What ZapA Asks of a Designed Minibinder

An exposed leucine, flanked by acidic side chains, sits at the center of a largely helical site on ZapA, a bacterial cell division protein. Here a 70-residue minibinder faces that site. Every structure and binding verdict below comes from computation, not experiment.

Target sequence: MSVKTSADVLIGGKIYTLSGYESEEYLQKVANYINSKINEFDEMEQFRRLAADMKSTLLELNIADDYFKAKEQAEKLEETVREKEKEIYELQHDLISAKIRVESSEKLAAELEKENKELLLNKSKLESSLEDALLGKVKGQVVPKDSEDSKQEEAQASGKQESEKSKAGKSKSASQNGK

Starting binder: SGARRRYRRMMRYLLRKFYPLARWLVRELRRVNAAGNGAQERADRRFLQRIARMLRRAIPGLLDELEASS

A model of the two together, with the target as the first chain:
Amino acid sequence: MSVKTSADVLIGGKIYTLSGYESEEYLQKVANYINSKINEFDEMEQFRRLAADMKSTLLELNIADDYFKAKEQAEKLEETVREKEKEIYELQHDLISAKIRVESSEKLAAELEKENKELLLNKSKLESSLEDALLGKVKGQVVPKDSEDSKQEEAQASGKQESEKSKAGKSKSASQNGK
Amino acid sequence: SGARRRYRRMMRYLLRKFYPLARWLVRELRRVNAAGNGAQERADRRFLQRIARMLRRAIPGLLDELEASS
Repeated sequence: MSVKTSADVLIGGKIYTLSGYESEEYLQKVANYINSKINEFDEMEQFRRLAADMKSTLLELNIADDYFKAKEQAEKLEETVREKEKEIYELQHDLISAKIRVESSEKLAAELEKENKELLLNKSKLESSLEDALLGKVKGQVVPKDSEDSKQEEAQASGKQESEKSKAGKSKSASQNGK
Repeated sequence: SGARRRYRRMMRYLLRKFYPLARWLVRELRRVNAAGNGAQERADRRFLQRIARMLRRAIPGLLDELEASS
């Protein structure tokens, strides 16, 4: 606001013309505050008995005291704001770190699931190839070239390292209640 | 330095401004305390103690000095 304003305010029964860069609404608010203090003290007999210069000094002291209390509270709030800003900054960094860890874990989980599905498929292919080889052995001589030899080679080339389920130790669960 | 001189000038102004109130307050507290503990004296004491709290906040040590010197 670069325009200077002027307002007439009533303070203690006298009219003052105030000017500045503040709104008239603000200036009336200031006047209302001062008048509320005057009215508060005028309700007290102890204040009414004072000489006029002493009344003025007491009102000035009270307004200054209100200012110092508000200033102290504002300073404490500013300190709290700085502490909260630091906390927010630290939490933002922690959140980013946590997001990276989650993304990495999800990527790894997806890779392991893909690998598990591939291993299960390769196991199924090897089981089928073994069954076909056993059936071909029972039926006698194989028909070469269109036989399962080429299927076996493709299935075994799919990345399976282990070719049998020789450790068929299914978990026969003996009682394992330990404590 | 300029800041130290301005501070001293401000403190002299504050003392001149509030010294009469502080002296009045010390006298009135002594009078009220000597007058007993009726309802009026309790009300007067509460009013005076409110002023004392404000003075102690604004000018630390002033009331203590006035009580010791008088």

Mutations always refer to the binder, and each design is built on and compared with the current lead, initially the starting sequence.

1. What does R57Y do on the binder's second helix, where Arg57 forms a salt bridge with target Asp65 but lies against the like-charged Lys69? The modelled interface improves, and this design becomes the current lead. Tyr57 rests on target Phe68 and Lys69 and hydrogen-bonds to Glu72. Ring packing and relief of repulsion may offset the lost bridge, though contacts also shift elsewhere.

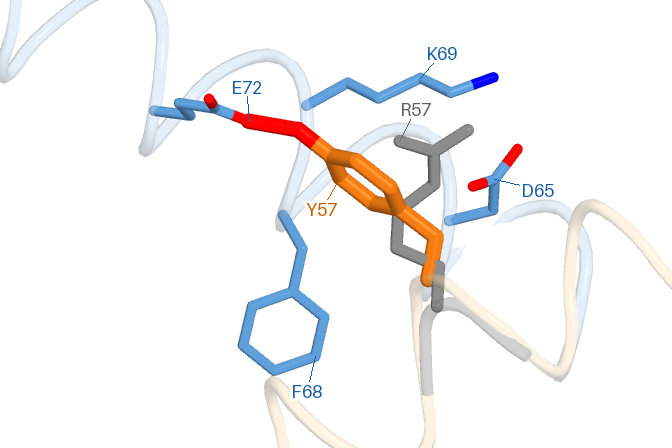
R57Y near target Asp65, Phe68, Lys69 and Glu72, with the old side chain gray, the new one orange and target residues blue. In every panel, a dashed line is a polar contact in that particular model; the text follows the consensus of the predictions, so the two can differ.

2. How does Y7Q+L14A+A58D+E65K fare? On the first helix, Tyr7 hydrogen-bonds to target Tyr67 and Leu14 leans on Glu60; on the second, Ala58 grazes target Leu61, Ala64, Asp65 and Phe68, while Glu65 touches Phe68 and pairs with Lys71. Computed binding goes down sharply, leaving no reliable placement. Charges unsuited to target Asp65 and Lys71 could contribute, but the four mutations cannot be separated.

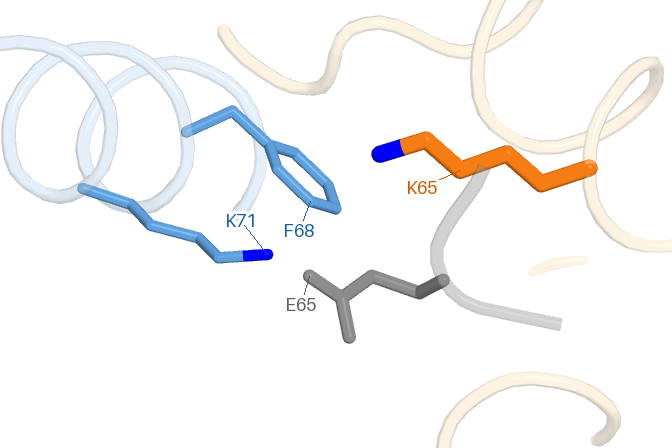
E65K overlaid on the lead's pose, beside target Phe68 and Lys71.

3. What follows from M54T+E65Q, given that binder Met54, on the second helix, lies across target Leu61, Asn62 and Asp65, and binder Glu65 pairs with target Lys71? The pair is predicted to be severely damaging, and the binder's position becomes uncertain. Threonine lacks methionine's reach and glutamine cannot form a salt bridge, so either could be responsible.

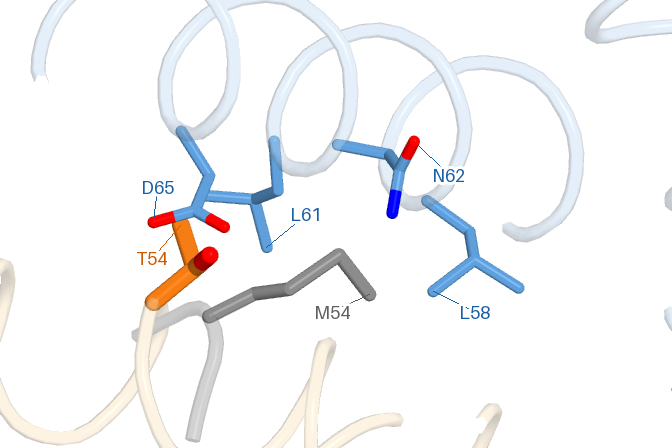
M54T among target Leu58, Leu61, Asn62 and Asp65.

4. And M54H alone, replacing that same methionine over target Leu61? The predicted effect is strongly negative, with no dependable pose. A rigid, polar ring probably cannot follow this surface as a flexible, nonpolar chain does.

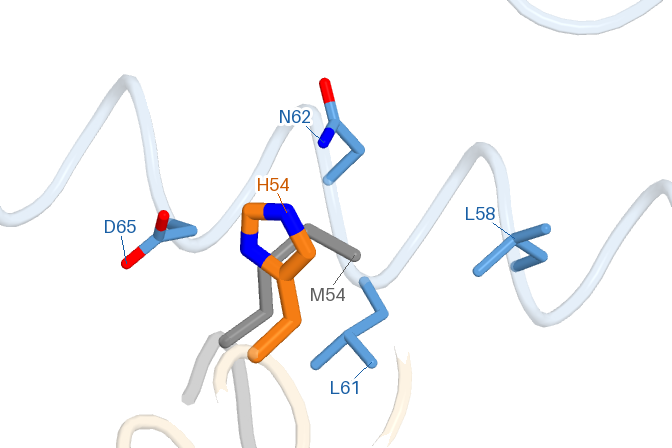
M54H among target Leu58, Leu61, Asn62 and Asp65.

5. Where does D44N+L55Y lead? Both positions lie on the second helix, where Asp44 hydrogen-bonds to target Gln46 and pairs with Arg49, and Leu55 touches target Leu61. The modelled interface deteriorates badly, and no clear arrangement emerges. Asparagine gives up the charge and tyrosine may crowd the leucine, but neither is tested alone.

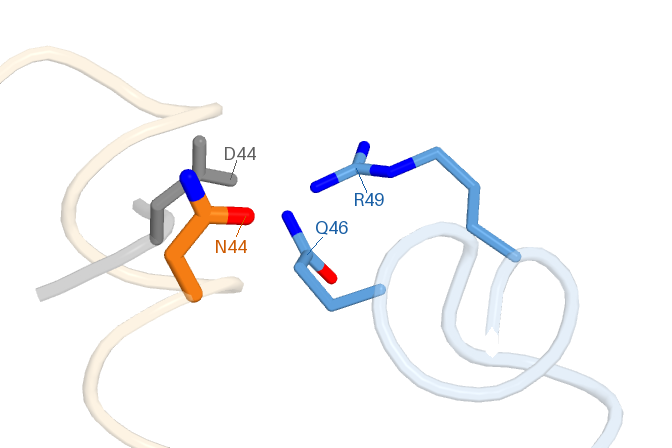
D44N overlaid on the lead's pose, beside target Gln46 and Arg49.

6. What about K17R+D44L, which changes a first-helix lysine touching target Thr57 and paired with Glu60, along with the aspartate facing target Gln46 and Arg49? Computed binding falls steeply, and the model cannot settle on a placement. Arginine keeps its position's charge while leucine can make neither of the aspartate's polar contacts, so D44L is the likelier cause.

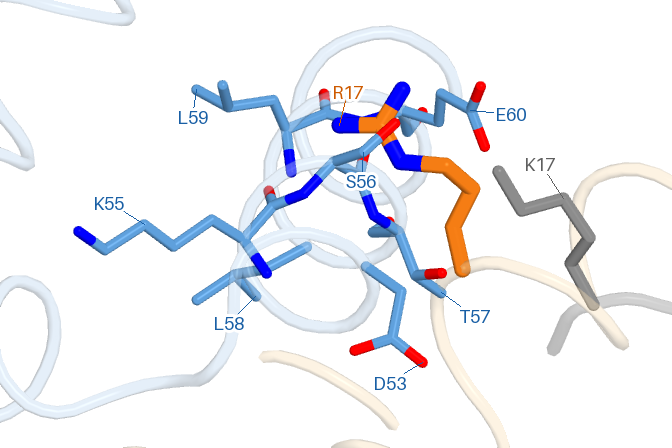
K17R overlaid on the lead's pose, with target Asp53 and Lys55 through Glu60.

7. How does L14V+Q40Y compare, when Leu14 rests on target Glu60 and Gln40, on the second helix, only brushes target Glu45, Gln46 and Arg49? It is predicted to be highly damaging, with the docking left unresolved. Valine is shorter and less suited to helices, and tyrosine adds bulk at the rim; either might matter.

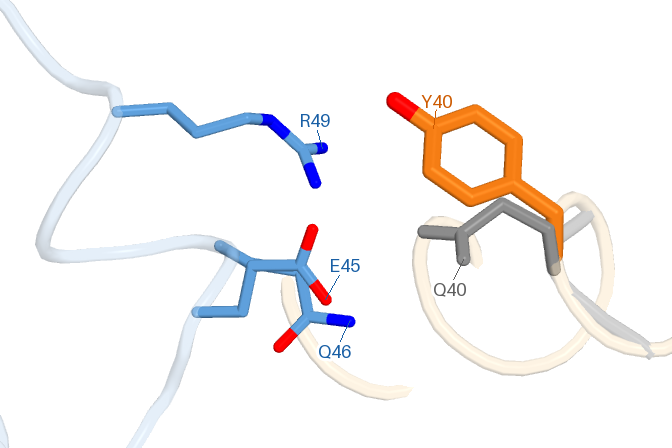
Q40Y overlaid on the lead's pose, near target Glu45, Gln46 and Arg49.

8. What does Q40M do by itself to that lightly touching glutamine? Computed binding drops a long way, and no trustworthy pose remains. This charged and polar edge may prefer a polar neighbor, but such faint contacts do not explain so large a loss.

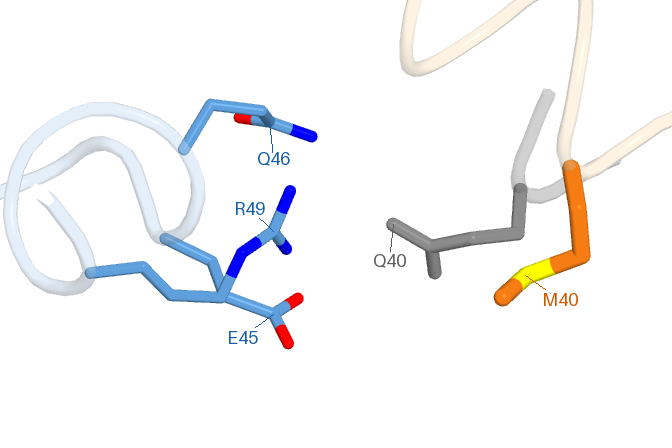
Q40M overlaid on the lead's pose, near target Glu45, Gln46 and Arg49.

9. What comes of A43S+R50V on the second helix, where Ala43 skims target Gln46, and Arg50 pairs with target Glu40 while lying on Phe41? The effect is predicted to be heavily negative, and the complex is poorly defined. Valine offers neither arginine's charge nor its length, a plausible cause, although serine may share the blame.

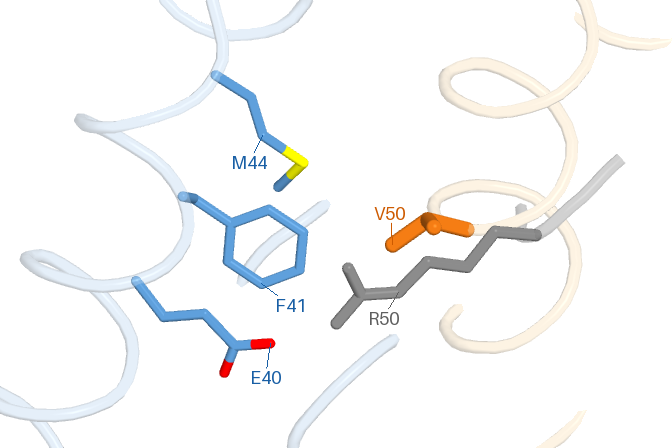
R50V overlaid on the lead's pose, near target Glu40, Phe41 and Met44.

10. What is the effect of M11F+L21A+R50E+L55Y? On the first helix, Met11 grazes target Phe68 and Leu21 covers Thr57 and Leu61; on the second, Arg50 pairs with target Glu40 and Leu55 meets Leu61. The modelled interface deteriorates greatly, without a credible pose. Alanine could leave a gap and glutamate could repel target Glu40, but no single cause is isolated.

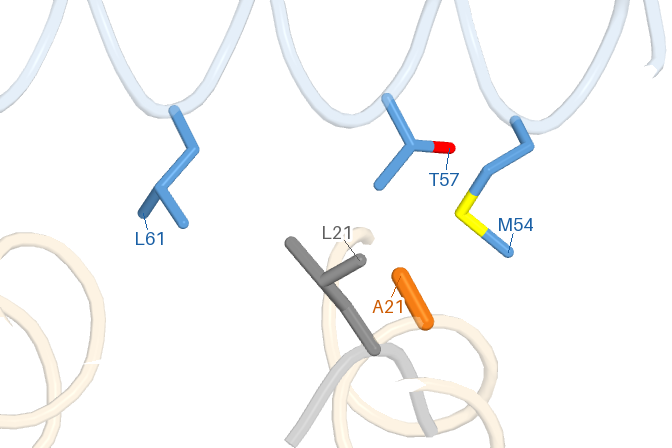
L21A beside target Met54, Thr57 and Leu61.

11. How does A43I turn out, enlarging an alanine that scarcely reaches target Gln46? Predicted binding goes down markedly, and the binder has no assured placement. A branched side chain may be too bulky here, though the contacts alone do not show why.

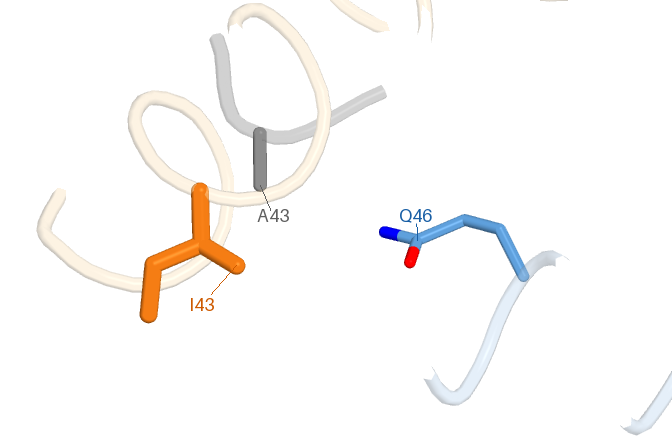
A43I beside target Gln46.

12. What happens with M11I+L21F, given Met11's faint touch on target Phe68 and Leu21's seat on target Thr57 and Leu61? The pair is predicted to be advantageous and becomes the current lead. Phe21 spans target Met54, Thr57, Leu58 and Leu61, whereas Ile11 makes no lasting contact, and binder Tyr7 loses its hydrogen bond. Broader coverage of a nonpolar patch is the likely explanation, though the two mutations are not tested apart.

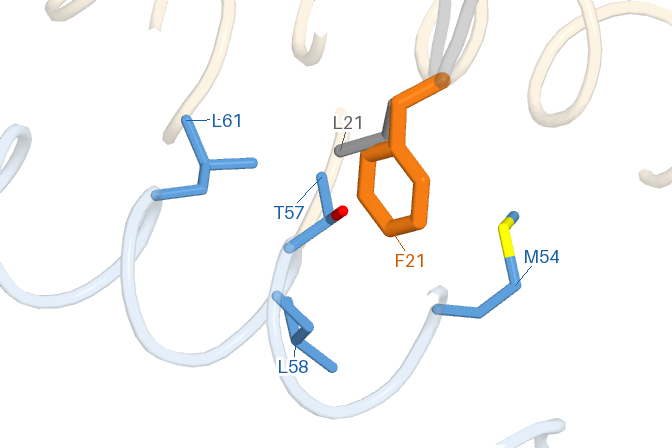
L21F against target Met54, Thr57, Leu58 and Leu61.

13. What does M54E make of the binder methionine's place on target Leu61, Asn62 and Asp65? Computed binding goes down substantially. Glu54 hydrogen-bonds to target Asn62, but it loses Leu61 and presses its negative charge against Asp65. As with threonine and histidine, a polar group seems a poor substitute for nonpolar packing here.

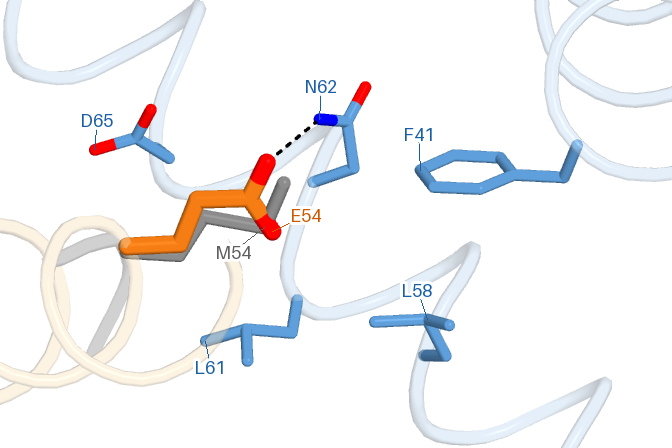
M54E among target Phe41, Leu58, Leu61, Asn62 and Asp65.

14. How does K17Y+R50V perform, when Lys17 now engages target Ser56, Thr57 and Glu60, and Arg50 holds target Glu40 and Phe41? The predicted effect is very negative, and no convincing pose appears. Two salt bridges are removed together, which probably matters against this acidic surface.

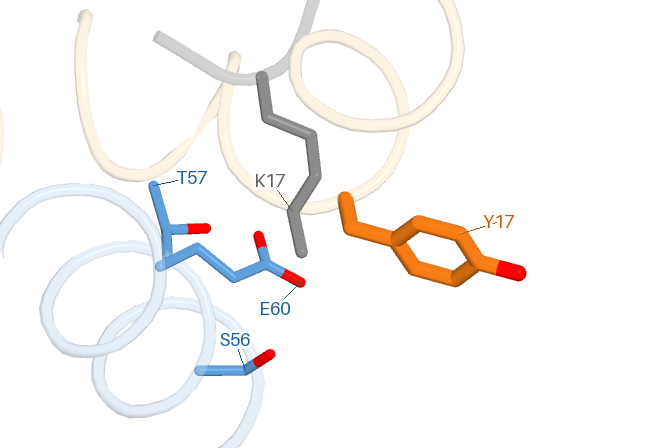
K17Y overlaid on the lead's pose, beside target Ser56, Thr57 and Glu60.

15. What results from K17R+Y57R+A68K+S70Q? Lys17 meets target Ser56, Thr57 and Glu60, Tyr57 by now touches only target Lys69, and Ala68 and Ser70, at the binder's end, have no persistent contacts. The modelled interface improves, making this the current lead. Arg17 pairs with both target Asp53 and Glu60 and hydrogen-bonds to Ser56 and Thr57. Arg57 regains target Asp65 and lies on Phe68 and the like-charged Lys69. Binder Lys68 sits unfavorably near target Lys71, and Gln70 stays free. The added salt bridges plausibly drive the gain, which would also point to D44L in design 6, but no mutation is isolated.

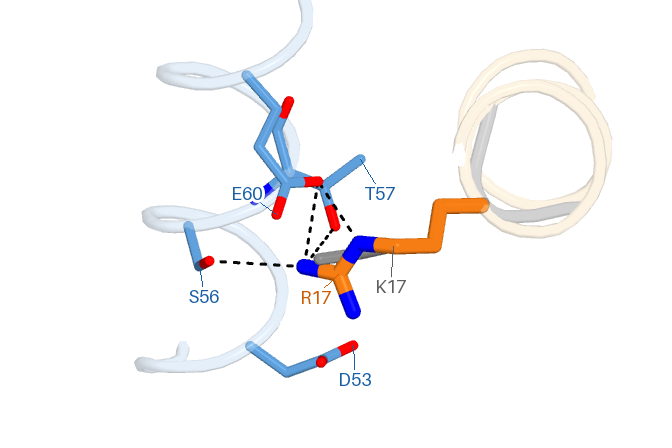
K17R beside target Asp53, Ser56, Thr57 and Glu60.

16. What does R17K+F21L+M54R+I59V bring? Arg17 holds its polar network, Phe21 covers the target's nonpolar patch, binder Met54 lies over target Leu61, and Ile59, on the second helix, has no steady partner. The combination is predicted to be deeply damaging, and the binding arrangement is left in doubt. It reverses two mutations from improved designs and puts a charge at binder position 54, any of which could contribute.

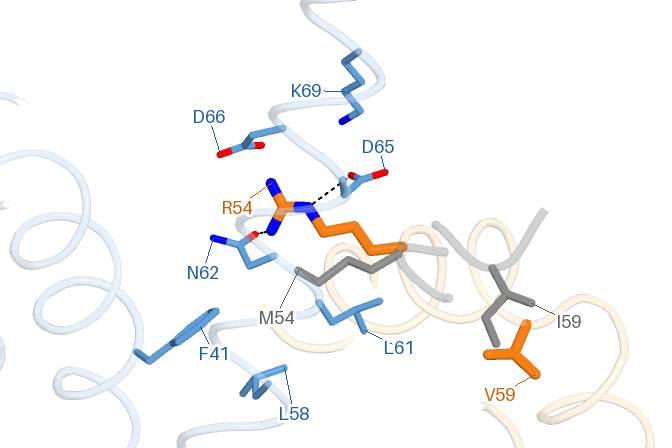
M54R and I59V, with target Phe41, Leu58, Leu61, Asn62, Asp65, Asp66 and Lys69.

Design 15 is the best overall, with a confidently modelled interface and far better predicted binding than the start. It carries M11I+K17R+L21F+A68K+S70Q, with position 57 back to arginine.

Final binder: SGARRRYRRMIRYLLRRFYPFARWLVRELRRVNAAGNGAQERADRRFLQRIARMLRRAIPGLLDELEKSQ

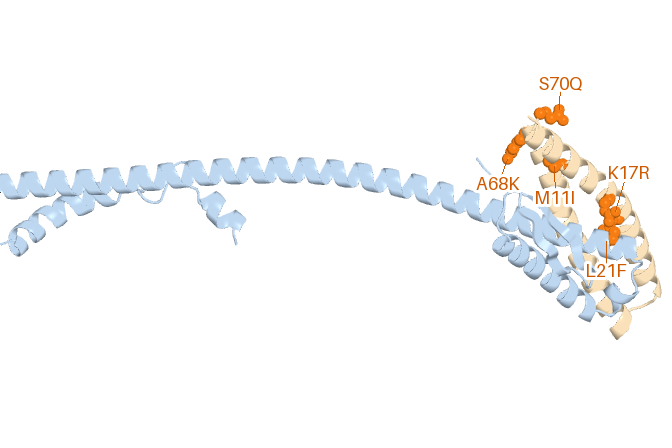
The final complex, with the target pale blue, the binder pale orange and side chains that differ from the start as orange spheres.

The predictions favor a nonpolar core around target Leu58 and Leu61, supplied by binder Phe18, Phe21, Phe47, Ile51, Met54 and Leu55, with Trp24 extending it to target Leu50 and Met54. An aromatic ring appears to suit binder position 21. The clearest evidence is for methionine at 54, where histidine and glutamate each lower computed binding on their own.

Around that core, the predictions favor complementary charges: binder Arg17 for target Asp53 and Glu60, Asp44 for Arg49, Arg50 for Glu40, and Glu65 for Lys71, although this evidence comes from combined mutations. Binder position 57 accommodates arginine or tyrosine, each in a different lead. The changes to avoid are polar residues at binder position 54, loss of those charge pairs, and replacement of the binder's Gln40 or Ala43 with larger or greasier side chains, however lightly they touch the target.